# Reading a nanobody interface, mutant by mutant

The target is an antibiotic biosynthesis monooxygenase from Tannerellaceae: MTSCNGNAQPAEQTETKEAPAPKKEKKTIVCRAVVKDGQQAAFTEVAHKLVEATRQEPGNVSYNLYQSPFDSTMFIFYEEYKDEAAFNAHANSEHFKAFSSAIPDMLAEELNIEQF

The starting binder is a 126-residue nanobody (VHH): EVQLQASGGGLVQAGGSLRLSCAASGRRFSLFIMAWFRQAPGKEREFVTAINWLTDETSYTDSVKGRFTISRDNAKNTVYLEMNSLKPEDTAVYYCATGHSGNRDDADRESEYNYWGQGTQVTVSS

Residues are numbered sequentially along each chain, not by an antibody scheme.

The site on the target spans a helical stretch from Phe87 to Pro104, a loop from Leu107 to Leu111, and a strand bearing Ile113 and Gln115. It mixes hydrophobic side chains, such as Phe96, with the charges of Glu94, Lys97 and Glu110. The nanobody meets it with its three binding loops, CDR1, CDR2 and CDR3.

All structures and binding outcomes here are computed, and none has been measured. Each mutant is compared with its parent, the best design so far.

## Mutant 1

Q: After Asn103→Pro in CDR3, does the binder attach to the target better than before?

A: Yes, it is predicted to attach better. Binder Asn103 hydrogen-bonds to target Glu94, whereas proline rests against that residue. The pose shifts: binder Ser101 reaches target Phe96, and the backbone of binder Arg104 loses its hydrogen bond to target Asn92. Proline restricts the backbone and may steady a useful loop shape. This mutant becomes the parent.

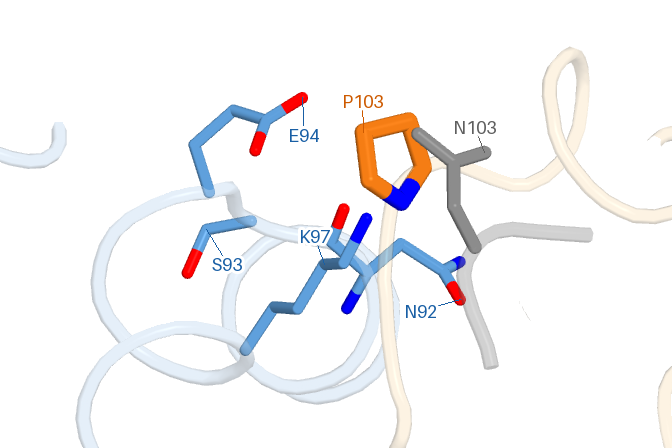
Asn103→Pro beside target Asn92, Glu94 and Lys97, with the old side chain gray, the new one orange and target residues blue. Throughout, dashed lines are the polar contacts of just the one model drawn; the description keeps to bonds found in a majority of the models.

## Mutant 2

Q: A mutant with Arg28→Tyr, Leu54→Gly and Pro103→Tyr binds about as well as the parent. True or false?

A: False; its predicted binding is far worse. In the parent, Arg28 in CDR1 forms a salt bridge with target Glu110, Leu54 in CDR2 touches target Phe96, and Pro103 touches target Glu94. The mutant cannot be placed reliably, so its contacts are unknown and no single substitution can be blamed. The parent stays.

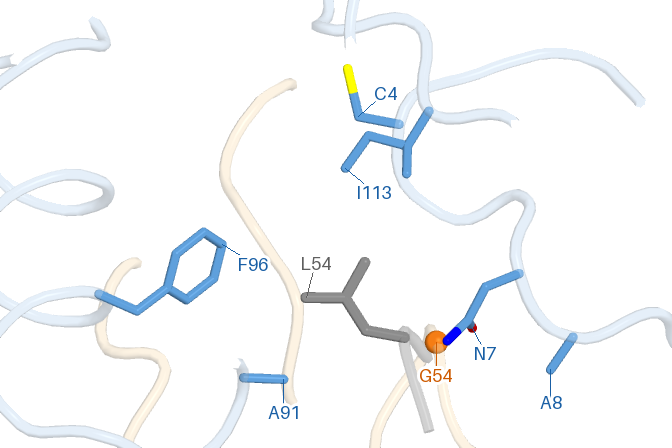
Leu54→Gly near target Ala91, Phe96 and Ile113, with the mutant laid onto the parent's pose.

## Mutant 3

Q: Should I expect Leu54→Val to leave binding intact, or change it?

A: Expect a change for the worse. Binder Leu54 lies against target Phe96. In a shifted pose, valine meets target Phe87 instead, and its backbone hydrogen-bonds to target Gln115. The shorter side chain probably fills this hydrophobic patch less well, and leucine stays.

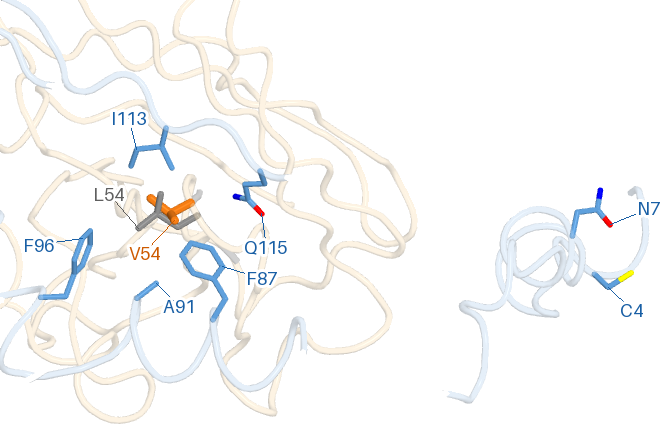
Leu54→Val among target Phe87, Phe96, Ile113 and Gln115.

## Mutant 4

Q: Does Leu54→Met push the binder's affinity up or down?

A: Down, by the prediction. As the pose shifts, methionine keeps target Phe96, adds target Ala91 and Ile113, and bonds through its backbone to target Gln115. These added contacts do not explain the loss, though ordering a more flexible side chain may carry a cost. The parent is kept.

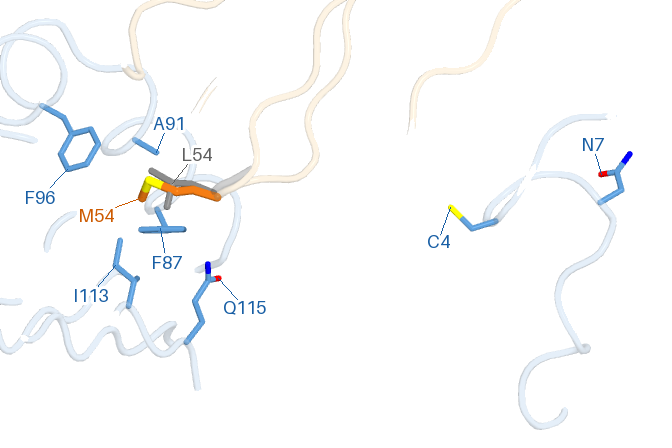
Leu54→Met among target Ala91, Phe96, Ile113 and Gln115.

## Mutant 5

Q: Is binding worse or better with Phe29→Leu, Ser30→Ala and Ser101→Tyr?

A: Far worse, as modelled. In CDR1, binder Phe29 spreads across target Pro104 and Leu107 through Glu110, while the smaller leucine misses Leu107 and Ala108. Replacing binder Ser30 and Ser101 removes their hydrogen bonds to the target backbone at Ser100 and Ala91, respectively. The pose shifts, and the new tyrosine touches target Ala91 but not Phe96. Any of these losses could matter, and none of the substitutions is kept.

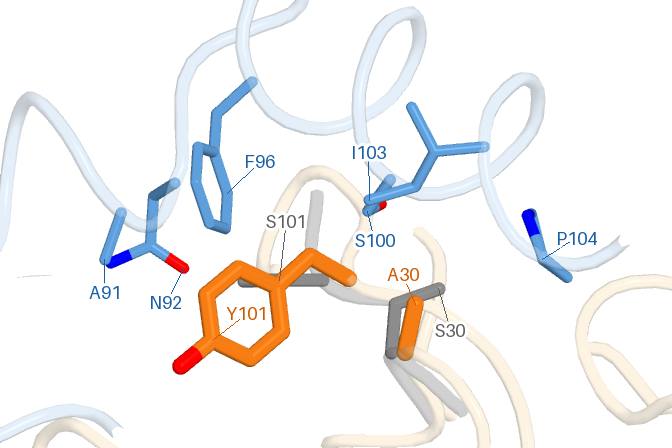
Ser101→Tyr and Ser30→Ala with target Ala91, Phe96, Ser100 and Ile103.

## Mutant 6

Q: After Phe29→Tyr, Trp53→Leu and Ser101→Ala, does the binder attach better?

A: Yes, the computed binding improves, with a shift in pose. Tyrosine keeps the phenylalanine's contacts and adds a hydrogen bond to the backbone of target Ala108. Binder position 53 has no steady target contact before or after. Binder Ala101 gives up serine's bond to target Ala91 and only grazes the surface. The tyrosine hydroxyl is a plausible source of the gain, but this mutant does not isolate it. All three substitutions carry forward.

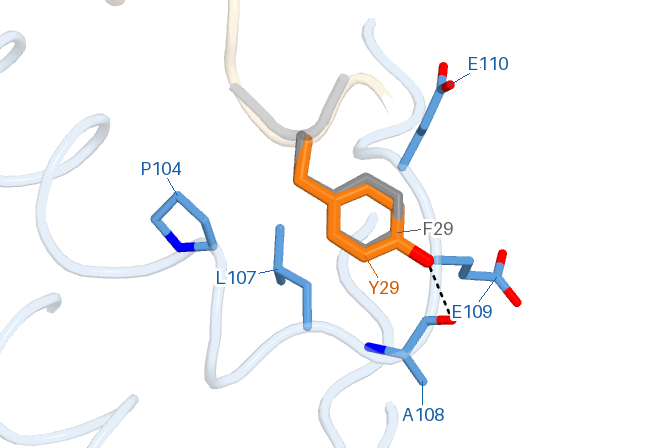
Phe29→Tyr beside target Pro104 and Leu107 through Glu110.

## Mutant 7

Q: With Tyr29→Leu, Ala101→Ile and Pro103→Asn, binding about equals the parent's. True or false?

A: False; it is predicted to be much weaker. Binder Leu29 loses both the contact and the hydrogen bond with target Ala108, and binder Ile101 finds no steady partner. Binder Asn103 regains its bond to target Glu94 but undoes the helpful substitution of mutant 1. A new salt bridge from binder Asp106 to target Lys97 evidently cannot compensate, and the parent stands.

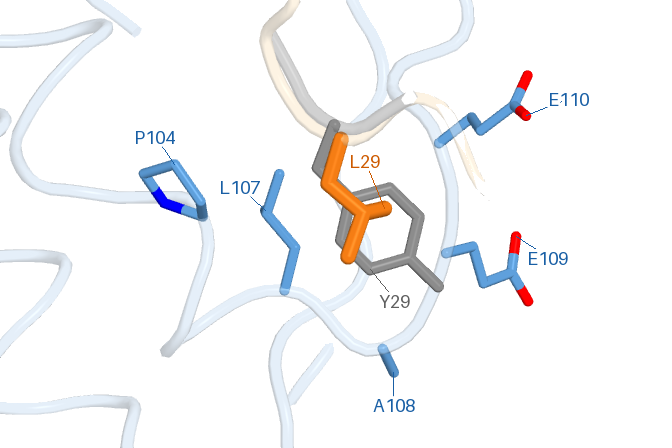
Tyr29→Leu beside target Pro104 and Leu107 through Glu110.

## Mutant 8

Q: Should I expect Arg28→Gly, Tyr29→Val and Phe32→Leu to leave binding intact, or change it?

A: Expect a large change for the worse. The parent's Arg28 pairs with target Glu110, its Tyr29 covers the target loop, and its Phe32 sits against target Phe96, Ser100, Leu111 and Ile113. Shrinking all three probably strips CDR1 of its grip, although no dependable pose emerges to show how. The mutant is dropped.

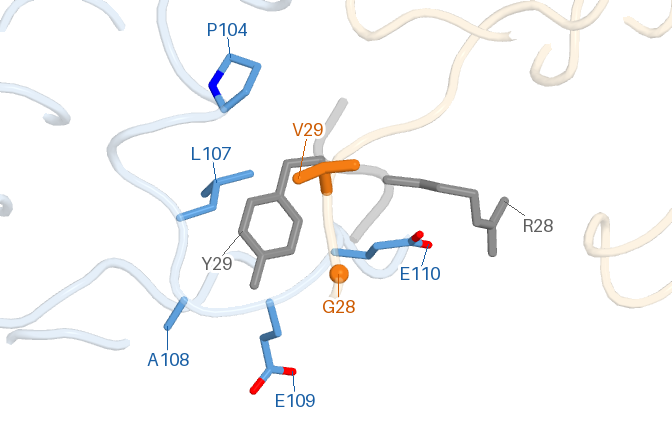
Tyr29→Val and Arg28→Gly with target Pro104, Ala108 and Glu110.

## Mutant 9

Q: In your opinion, does Gly102→Met in CDR3 push affinity up or down?

A: Up, according to the prediction. Glycine only brushes the target, whereas methionine lies against target Lys97, whose long hydrocarbon stem can suit a nonpolar neighbor. Elsewhere, binder Arg28 and His100 gain contact with target Glu110 and Pro104, respectively, and the backbone of binder Ala101 bonds to target Ser100. Binder Leu54 loses target Ala91, but the overall fit seems closer. This is the new parent.

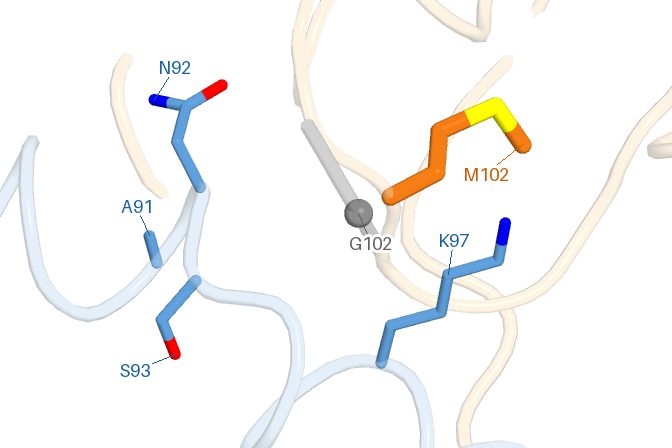
Gly102→Met near target Ala91, Asn92, Ser93 and Lys97.

## Mutant 10

Q: Is binding worse or better with His100→Asn in CDR3?

A: It is computed to be far worse. Binder His100 touches target Ser100, Ser101 and Pro104 and hydrogen-bonds to the backbone of that Ser100. Asparagine retains only the Pro104 contact. The pose shifts, and binder Tyr29 loses its hold on target Ala108, suggesting that the histidine ring also helps seat CDR1. Histidine stays.

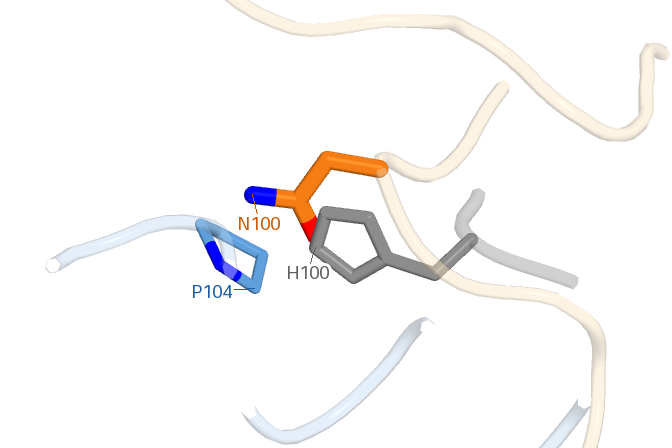
His100→Asn near target Pro104, with the parent laid onto the mutant's pose.

## Mutant 11

Q: Does the binder attach better after Arg28→Lys, Leu54→Phe and Arg104→Tyr?

A: No, it is predicted to attach far less well. The parent's Arg28 pairs with target Glu110, its Leu54 nestles among target Phe87, Phe96 and Ile113, and its Arg104 backbone bonds to target Asn92. Lysine keeps the charge, and phenylalanine may crowd leucine's niche, but with no trustworthy pose the cause remains open. The parent is unchanged.

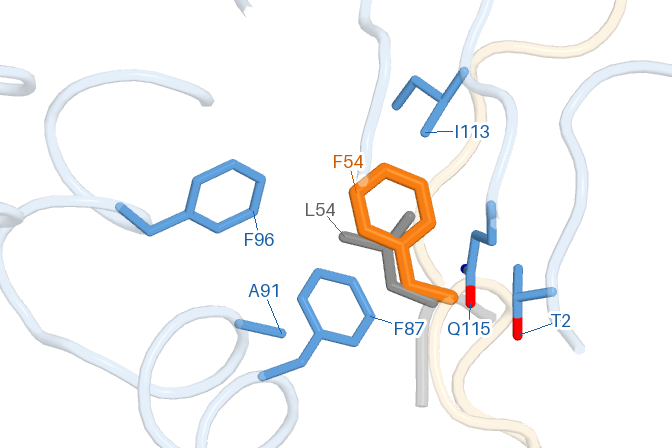
Leu54→Phe with target Phe87, Phe96, Ile113 and Gln115.

## Mutant 12

Q: The Ala101→Val mutant and the parent bind about equally. True or false?

A: False; modelled binding is far worse. Binder Ala101 touches target Phe96 and bonds through its backbone to target Ser100, while valine touches target Ser101 instead. The pose shifts, and despite some new contacts, binder Arg28 loses its salt bridge and binder Tyr29 its hydrogen bond. A branched side chain appears too bulky here, so alanine stays.

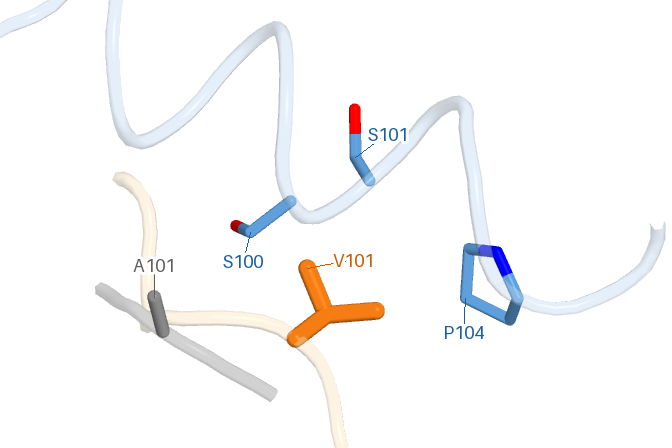
Ala101→Val near target Ser100, Ser101 and Pro104, with the parent laid onto the mutant's pose.

## Mutant 13

Q: Will Arg28→Thr, Tyr29→Leu and Ala101→Phe leave binding intact, or change it?

A: They change predicted binding greatly, for the worse. Threonine cannot form the salt bridge with target Glu110, leucine loses target Pro104 and Ala108, and phenylalanine meets target Lys97 rather than Phe96. In the shifted pose, binder Arg27 pairs with target Asp105, but binder Leu54 leaves target Phe87 and Phe96. The damage may well be shared among the substitutions, and the parent remains.

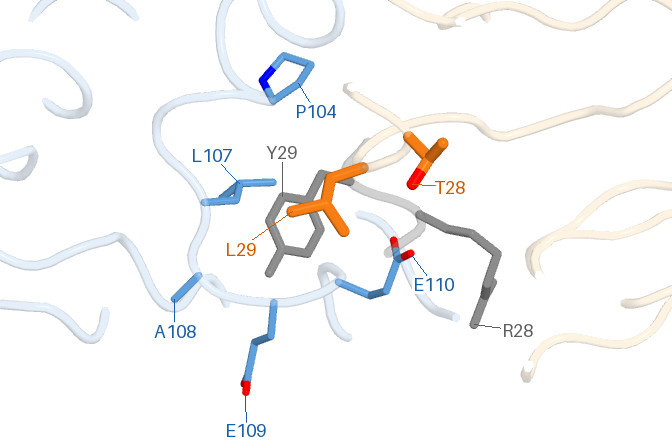
Tyr29→Leu and Arg28→Thr with target Pro104, Ala108 and Glu110.

## Mutant 14

Q: Which way does Leu54→Tyr push affinity, up or down?

A: Sharply down, in the prediction. Binder Leu54 fits against target Phe87, Phe96 and Ile113, and with tyrosine no reliable binding position is found. A larger ring with a polar tip probably suits this hydrophobic niche poorly. Leucine is retained.

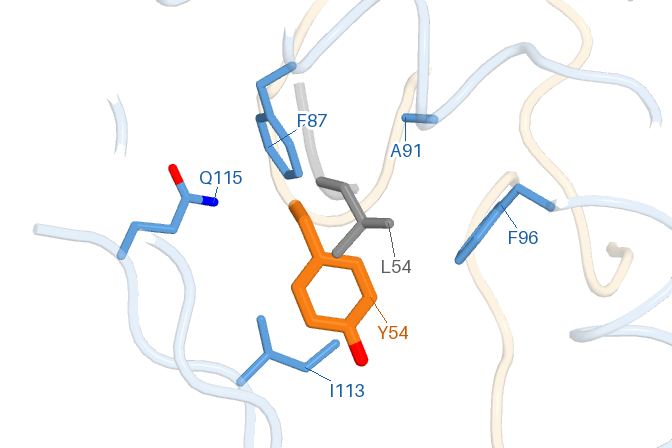
Leu54→Tyr with target Phe87, Phe96, Ile113 and Gln115.

## Mutant 15

Q: Is binding worse or better with Tyr29→Phe, Ala101→Ser and Arg104→Ala?

A: Worse, as computed. Binder Phe29 keeps the ring contacts but cannot hydrogen-bond to target Ala108, and binder Ala104 loses the backbone bond to target Asn92. Binder Ser101 keeps alanine's contacts and adds a bond to the backbone of target Ala91, apparently too little to offset the losses. The parent is kept.

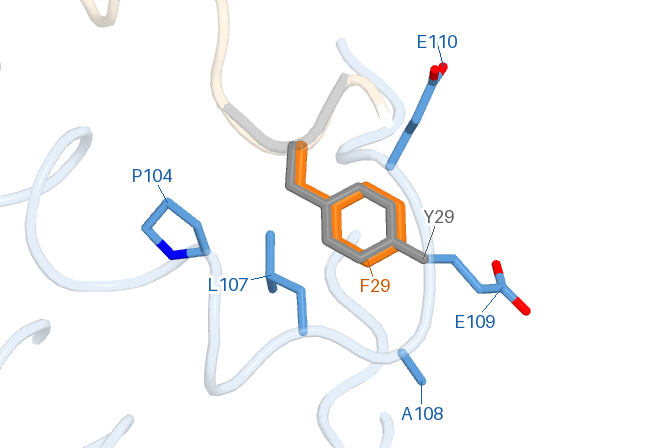
Tyr29→Phe beside target Pro104 and Leu107 through Glu110.

## What this target wants

The best design is mutant 9: EVQLQASGGGLVQAGGSLRLSCAASGRRYSLFIMAWFRQAPGKEREFVTAINLLTDETSYTDSVKGRFTISRDNAKNTVYLEMNSLKPEDTAVYYCATGHAMPRDDADRESEYNYWGQGTQVTVSS

It carries Phe29→Tyr, Trp53→Leu, Ser101→Ala, Gly102→Met and Asn103→Pro. Its interface is modelled with confidence, and it is predicted to bind far better than the starting nanobody.

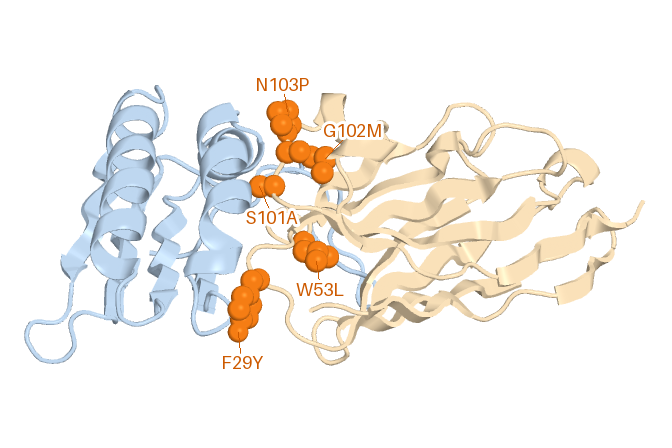
The final complex, with the target pale blue, the binder pale orange and side chains that differ from the start as orange spheres.

In CDR1, the predictions favor Tyr29 lying across the target loop and bonding to its backbone. Beside it, binder Arg28 pairs with target Glu110, binder Ser30 bonds to target Ser100, and binder Phe32 covers target Phe96 and Ile113. These positions change only in combinations, so their individual importance is inferred.

In CDR2, they favor leucine at 54, against target Phe87, Phe96 and Ile113. Valine and methionine lower predicted binding, and tyrosine lowers it greatly.

In CDR3, they favor histidine at 100 and a small residue at 101 against the target's helical stretch, methionine at 102 along target Lys97, and proline at 103 by target Glu94.

They argue against bulk at binder position 101, rings at 54, and shrinking the large CDR1 side chains. Even a modest substitution can move the whole binder, and added contacts alone do not guarantee better predicted binding.